Our target was a putative transcriptional regulator from Actinomycetes, possibly just one domain of it. The site was a surface formed from helices, strands and loops, and the binder was a 114-residue nanobody. Every structure and every effect on binding that I describe came from computation, not from experiment.

The target sequence was: MAPAGDEQPSDHRVVCHLDQLLAERQMTLTELARRVGVTVVNLSVLKNDRARAVRFSTLTAICDVLECQPGDVFSVRPTDSPGPPDPSRDAAG

The starting nanobody was: QVQLVESGGGLVQAEGSLRLSCLVSGDTSNYVSLGWYRQAPGKQREFVARISSSGSTFYADSVRGRFTISKDNSKKTLYLQMGSLQPEDTAVYYCRLLMYETYWGQGTQVTVSS

Structure prediction before any mutation:
Amino acid sequence: MAPAGDEQPSDHRVVCHLDQLLAERQMTLTELARRVGVTVVNLSVLKNDRARAVRFSTLTAICDVLECQPGDVFSVRPTDSPGPPDPSRDAAG
Amino acid sequence: QVQLVESGGGLVQAEGSLRLSCLVSGDTSNYVSLGWYRQAPGKQREFVARISSSGSTFYADSVRGRFTISKDNSKKTLYLQMGSLQPEDTAVYYCRLLMYETYWGQGTQVTVSS
């Protein structure tokens, strides 16, 4: 997990799904950080798609706590997709 | 584009069973997971069950042991087998597909009478 100071804009297309996984378990980011053994700030950077890297040891711990696989945590946007989704057009759901 | 169409909802007596289906169409080759959520009147939408593209499953505590999520990739269909239904299971049930963004169906009503 990168330190909190690594908050540069991302040039990758990886999308993190921790929000969905946490909601499914009614678990807070604070509780996940406690069980994984990292800072809330480090997880927040990851959760908000601002991380440049994650250590496999951290990823393993996240998956153990959430009872999931790495493929549940991340996906990749297509290269030719439109810009970020317009929340107003998707807010009806 | 991506469309999700739920079916199989209806009225059922307590302790009864019901099977929901969700037909998935569009380009979904890179999906992360499919799932079922539900929303009772006056409540927030809540998680019911998820199945990842690899087939691993996860259930909300309130439905574990009573509901079974499954999929048929050849038919592009997600299922939820609901058993031992109770009035508190009454809700609109939504199919969800998680990819790089989230897609929802329009929902199907399930009503469990006592």

On the target, the site included helical Gln20, Glu24, Arg25 and Asp72, strand residue Ser75, and loop residues His17, Glu67, Arg77 and Pro78. I number each chain sequentially, without an antibody scheme. Substitutions were always in the nanobody, and each mutant was compared with the parent, the best design up to that point. The starting design could not be placed reliably on the target.

We began with p.Leu98Gln and p.Tyr100Val in CDR3, where neither original residue had a known partner. Computationally, this mutant bound comparably to the parent. Its placement stayed uncertain, and the parent was retained.

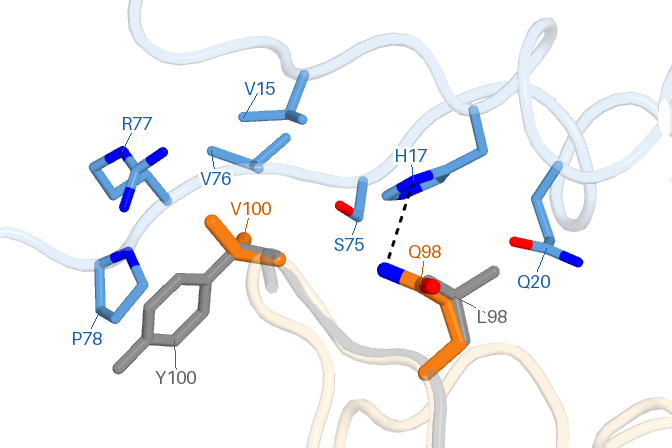
Nanobody p.Leu98Gln and p.Tyr100Val are shown with old side chains in gray, new ones in orange, and target residues including His17, Gln20 and Arg77 in blue. Here and below, any dashes link polar atoms that lie close in one sampled model; the discussion ignores those that don't recur across predictions.

Next came p.Ser52Thr in CDR2 and p.Arg96Lys in CDR3, again with no established contacts. The pair left the nanobody a weaker predicted binder. Both changes were conservative, and without a dependable pose I could not say which mattered.

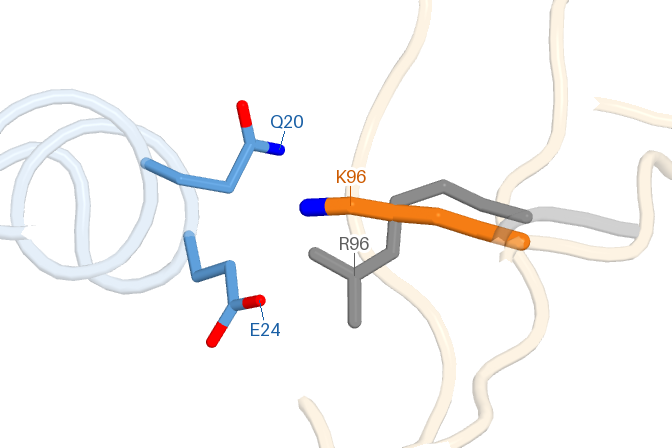
Here is p.Arg96Lys with target Gln20 and Glu24.

In CDR1, p.Val32Ile added a carbon to a side chain whose partners were unknown. Predicted binding worsened. The model offered no reliable contacts to explain why.

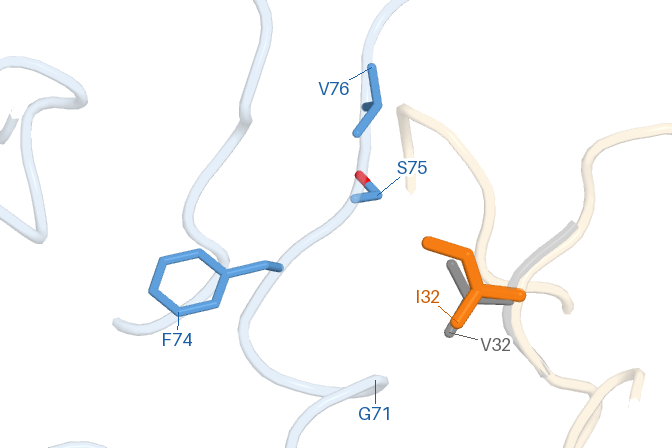
This view shows p.Val32Ile with target Gly71, Phe74, Ser75 and Val76, the old binder overlaid on the new pose.

The substitutions p.Arg50Gln and p.Ser56Lys moved a positive charge between CDR2 positions with no assignable contacts. Their computed effect was to reduce target engagement. The pose remained unresolved, as did the cause.

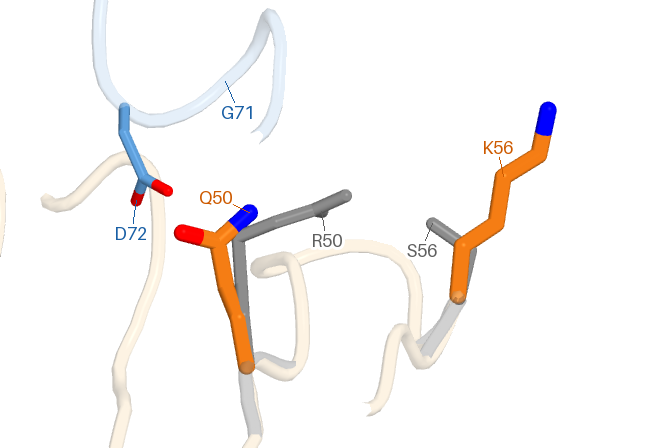
Here p.Arg50Gln and p.Ser56Lys appear with target Gly71 and Asp72, the old binder superimposed on the new pose.

We then come to p.Val32Pro with p.Tyr100Ser, still without known partners for either residue. The predicted affinity trailed the parent's. Proline restricts the backbone and serine gives up an aromatic ring, but no trustworthy pose distinguished these possibilities.

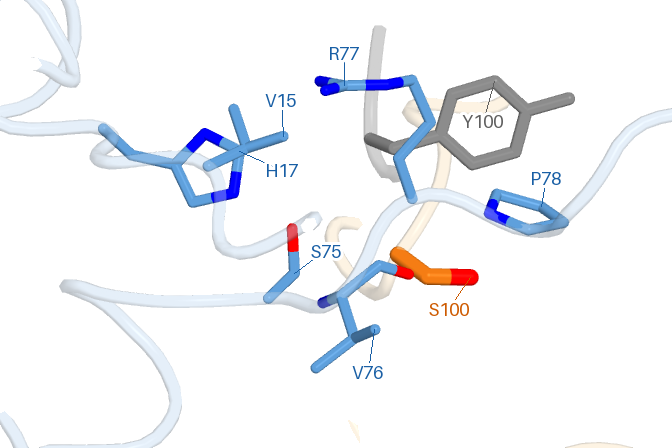
This close-up shows p.Tyr100Ser with target residues including Val15, Arg77 and Pro78.

In CDR2, p.Phe58Ile exchanged a ring of uncertain placement for a branched chain. In the calculation, this mutant bound about as well as the parent. Ile58 grazed target Glu24 and Arg25, apparently too lightly to help, and it was not kept.

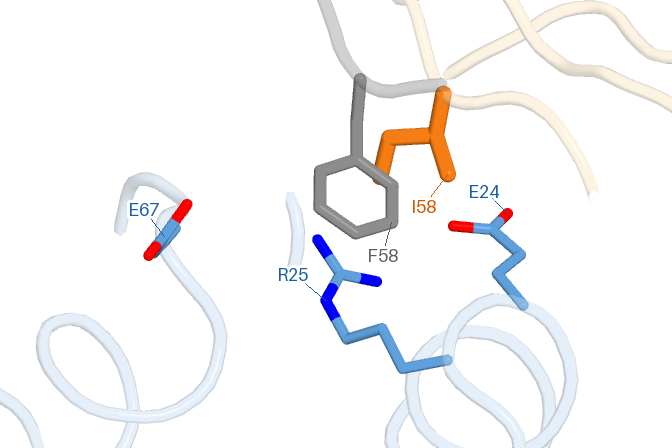
Here is p.Phe58Ile with target Glu24, Arg25 and Glu67.

The substitution p.Val32Ile returned alongside p.Thr102Asp in CDR3, neither position having defined contacts. Together they made a weaker predicted binder, again without a settled pose. Since isoleucine alone had already done so, the aspartate's contribution was unclear.

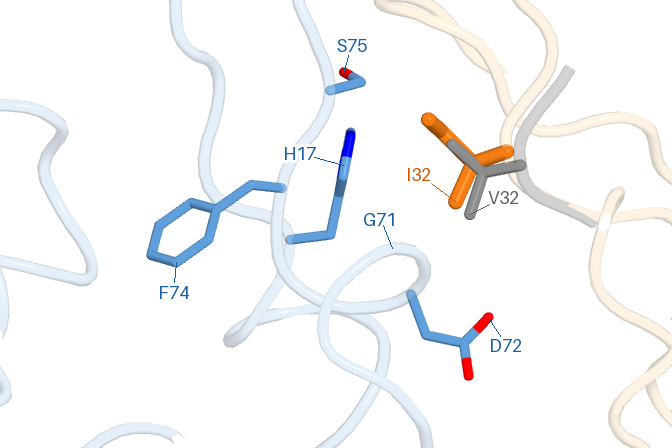
This view shows p.Val32Ile with target residues including His17, Asp72 and Ser75.

Then p.Ser52Gly removed a CDR2 side chain while p.Tyr100Trp enlarged a CDR3 ring, both previously without identifiable partners. Predicted binding improved, and this mutant became the parent. The nanobody now had a credible pose, with Trp100 against target Arg77, Pro78 and Ser81, and Gly52 just brushing Asp72. Aromatic faces suit proline rings and arginine side chains, which may have helped, although the substitutions were not tested separately.

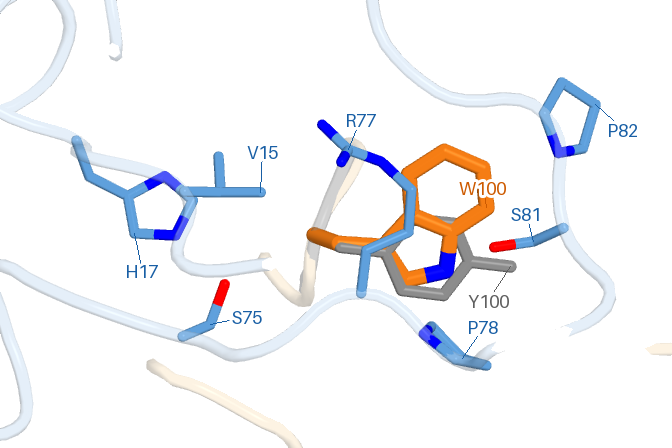
Here is p.Tyr100Trp with target residues including Arg77, Pro78 and Ser81.

On that background came p.Val32Trp and p.Arg50Lys. Val32 had rested against target His17, Asp72 and Ser75. Arg50 had formed salt bridges with Glu24 and Asp72, packing against the latter while lying near the like-charged Arg25. The modelled effect was reduced engagement. The pose became unreliable again, perhaps because tryptophan was too bulky, or because lysine could not span the acids as arginine had.

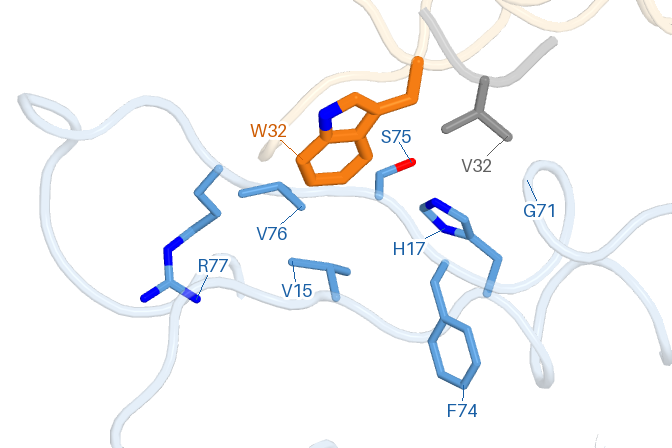
This close-up shows p.Val32Trp with target residues including His17, Phe74 and Ser75.

In CDR3, p.Arg96Asn replaced a residue salt-bridged to target Glu24, and p.Trp100Phe shrank the ring lying on Arg77, Pro78 and Ser81. The predicted affinity far exceeded the parent's, and both were carried forward. Asn96 only skimmed Gln20, while Phe100 kept Arg77 and Pro78. Elsewhere, nanobody Tyr37 gained a hydrogen bond and packing with Glu24, and Arg50 packed against Glu24 while giving up its bridge to Asp72. Removing Arg96 may have let these neighbors settle around the glutamate, though the smaller ring could also have contributed.

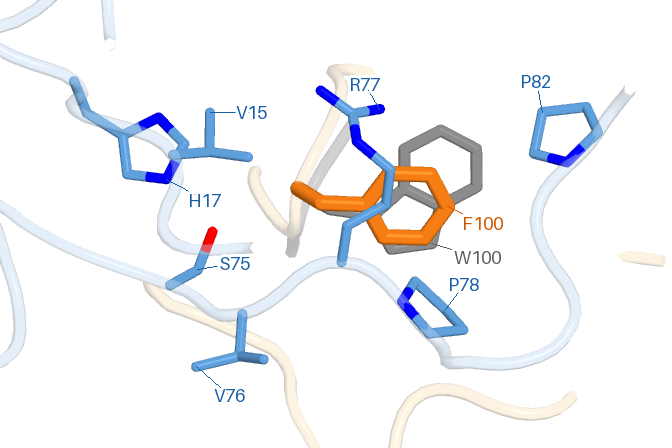
Here is p.Trp100Phe with target residues including Val15, Arg77 and Pro78.

The next mutant combined p.Arg50Lys with p.Glu101Asp. Arg50 had been packed and salt-bridged against target Glu24, whereas Glu101, in CDR3, had no persistent contact. Computationally, it bound far less favorably than the parent. Lys50 kept both interactions but lay near the target's positive Arg25, and Asp101 found no steady partner. Nanobody Tyr37 gained a hydrogen bond to Gln20 but lost its packing on Glu24, and Ser56 lost its hydrogen bond to Asp72. I suspect that arginine's shape mattered as well as its charge, but lysine was not tested alone.

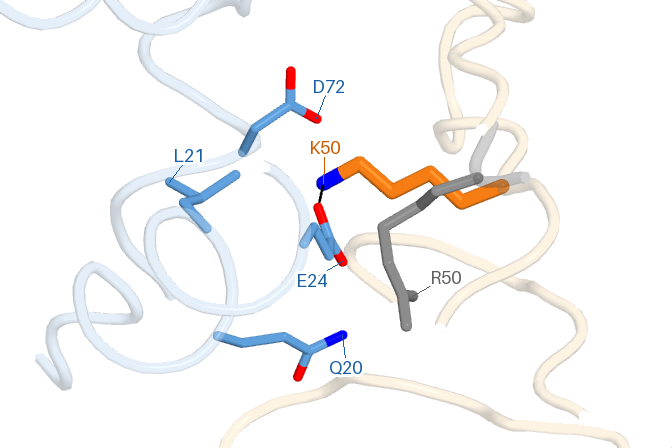
This view shows p.Arg50Lys with target Gln20, Leu21, Glu24 and Asp72.

With p.Phe58Arg, a charge replaced the ring packed against target Arg25 and Glu67. This left a much weaker predicted binder. Arg58 formed a salt bridge with Glu67 and still packed on Arg25, but that brought like charges together, and nanobody Ser56 lost its bond to Asp72. A neutral ring probably suited this mixed-charge patch better.

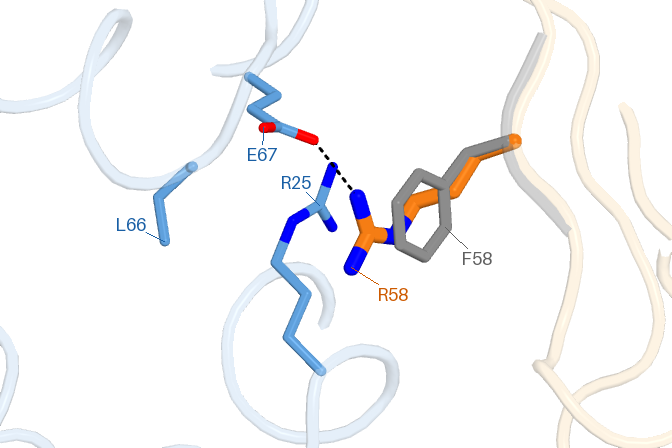
Here p.Phe58Arg appears with target Arg25, Leu66 and Glu67, the old binder overlaid on the new pose.

Then p.Gly52Ser restored serine where glycine had brushed target Asp72, and p.Phe58Thr removed the ring from Arg25 and Glu67. Modelled binding worsened. Ser52 touched Asp72 just as lightly, Thr58 scarcely reached Arg25, and the bond from nanobody Ser56 to Asp72 disappeared. Lost ring packing was a plausible cause, though serine's part was not isolated.

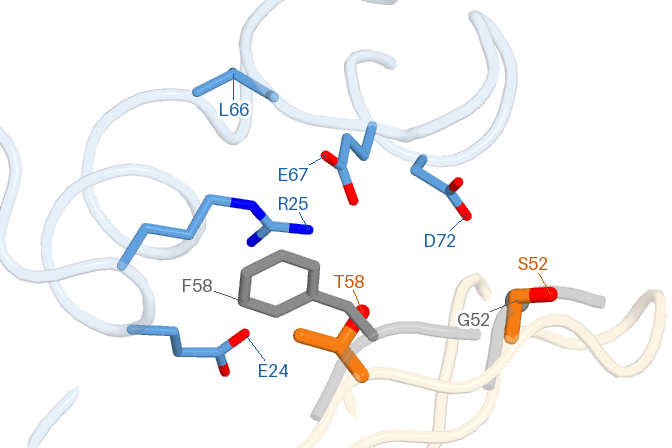
This close-up shows p.Gly52Ser and p.Phe58Thr with target residues including Arg25, Glu67 and Asp72.

Back in CDR3, p.Leu98Thr altered a leucine packed against target His17 and Gln20. Its predicted effect was improved engagement, making this mutant the parent. Thr98 kept the His17 packing and hydrogen-bonded to Gln20, and nanobody Arg50 also gained a hydrogen bond and packing there. A small hydroxyl-bearing residue seemed to suit the glutamine's amide while leaving room for Arg50.

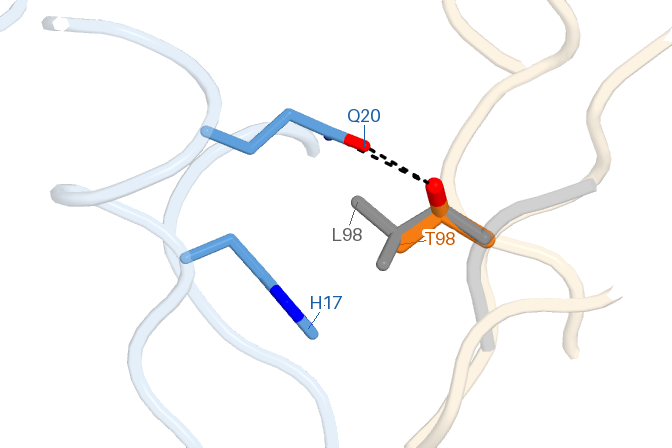
Here is p.Leu98Thr with target His17 and Gln20.

With p.Phe58Leu, the residue lying on target Arg25 and Glu67 stayed hydrophobic but lost its ring. The computed affinity fell far below the parent's. Leu58 packed on Glu24 and Arg25 instead, while nanobody Arg50 lost its hold on Gln20 and Ser56 its bond to Asp72. In this pose, the ring apparently helped position the rest of CDR2. Isoleucine had been tolerated earlier, but in a parent with no settled interface.

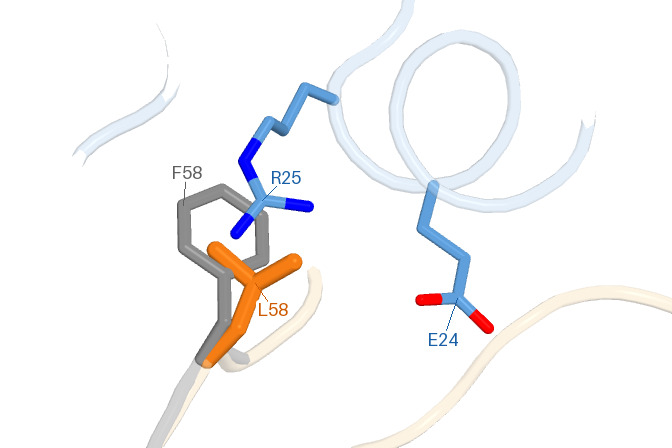
This view shows p.Phe58Leu with target Glu24 and Arg25, the old binder superimposed on the new pose.

The substitution p.Arg50Thr shortened a residue that had packed on target Gln20 and Glu24, hydrogen-bonding to the first and salt-bridging to the second. Computationally, this mutant bound far worse than the parent. No dependable pose survived, presumably because threonine had neither the reach nor the charge to stand in for arginine.

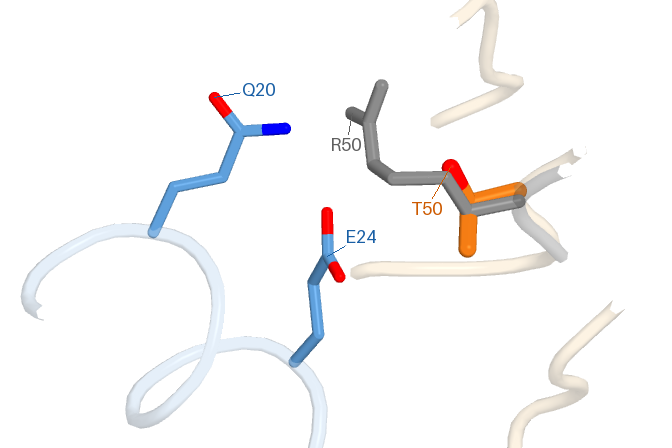
Here is p.Arg50Thr with target Gln20 and Glu24.

Another mutant paired p.Ser56Gly with p.Asn96Leu. Ser56 had hydrogen-bonded to target Asp72, and Asn96 had lightly touched Gln20. The combination left a much weaker predicted binder. Gly56 had no stable contact, Leu96 still only grazed Gln20, and nanobody Tyr37 lost its packing on Glu24. The missing hydroxyl, a leucine disturbing Tyr37, or both could have been responsible.

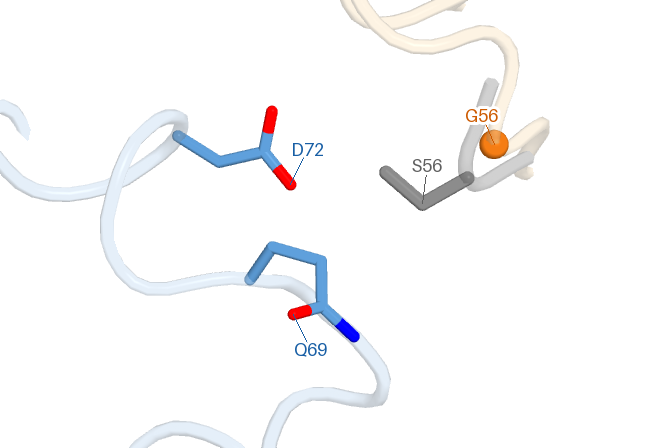
This close-up shows p.Ser56Gly with target Gln69 and Asp72.

The best design overall was therefore the mutant that introduced threonine at position 98. Relative to the start, it carried p.Ser52Gly, p.Arg96Asn, p.Leu98Thr and p.Tyr100Phe. Its predicted binding was far better, with moderate confidence in the modelled interface.

Its sequence was: QVQLVESGGGLVQAEGSLRLSCLVSGDTSNYVSLGWYRQAPGKQREFVARIGSSGSTFYADSVRGRFTISKDNSKKTLYLQMGSLQPEDTAVYYCNLTMFETYWGQGTQVTVSS

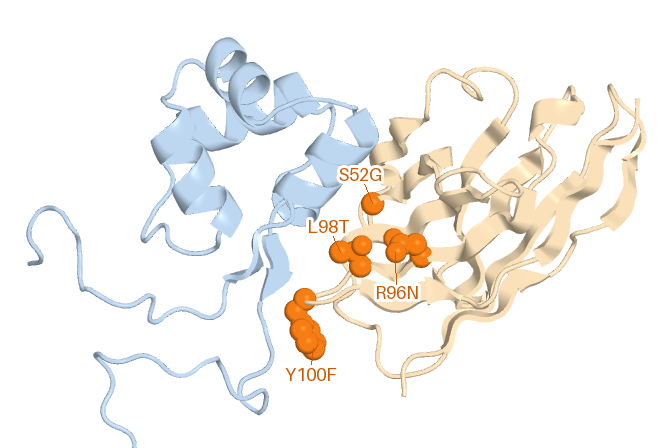
The whole final complex is shown with the target in pale blue, the nanobody in pale orange, and side chains that differ from the start as orange spheres.

So what did this target want? At its Gln20 and Glu24, the predictions favored a long, positive arginine at nanobody position 50 and a small hydrogen-bonding threonine at 98, with framework Tyr37 and Phe47 also gathered around Glu24. They favored aromatic rings on either side, Phe58 against target Arg25 and Glu67, and Phe100 against Arg77 and Pro78. Nanobody Ser56 supplied a hydroxyl to Asp72, compact Val32 packed on His17 and Asp72, and the Met99 backbone hydrogen-bonded to His17 and Ser75. Glycine at 52 and asparagine at 96 accompanied predicted gains, but neither earned separate credit.

The predictions argued against replacing Arg50, enlarging Val32, removing the ring at 58 once the interface had formed, or adding positive charge beside the target's Arg25. They also warned against judging a design by its salt bridges: the largest predicted gain gave up such contacts, while a mutant that added one did far worse.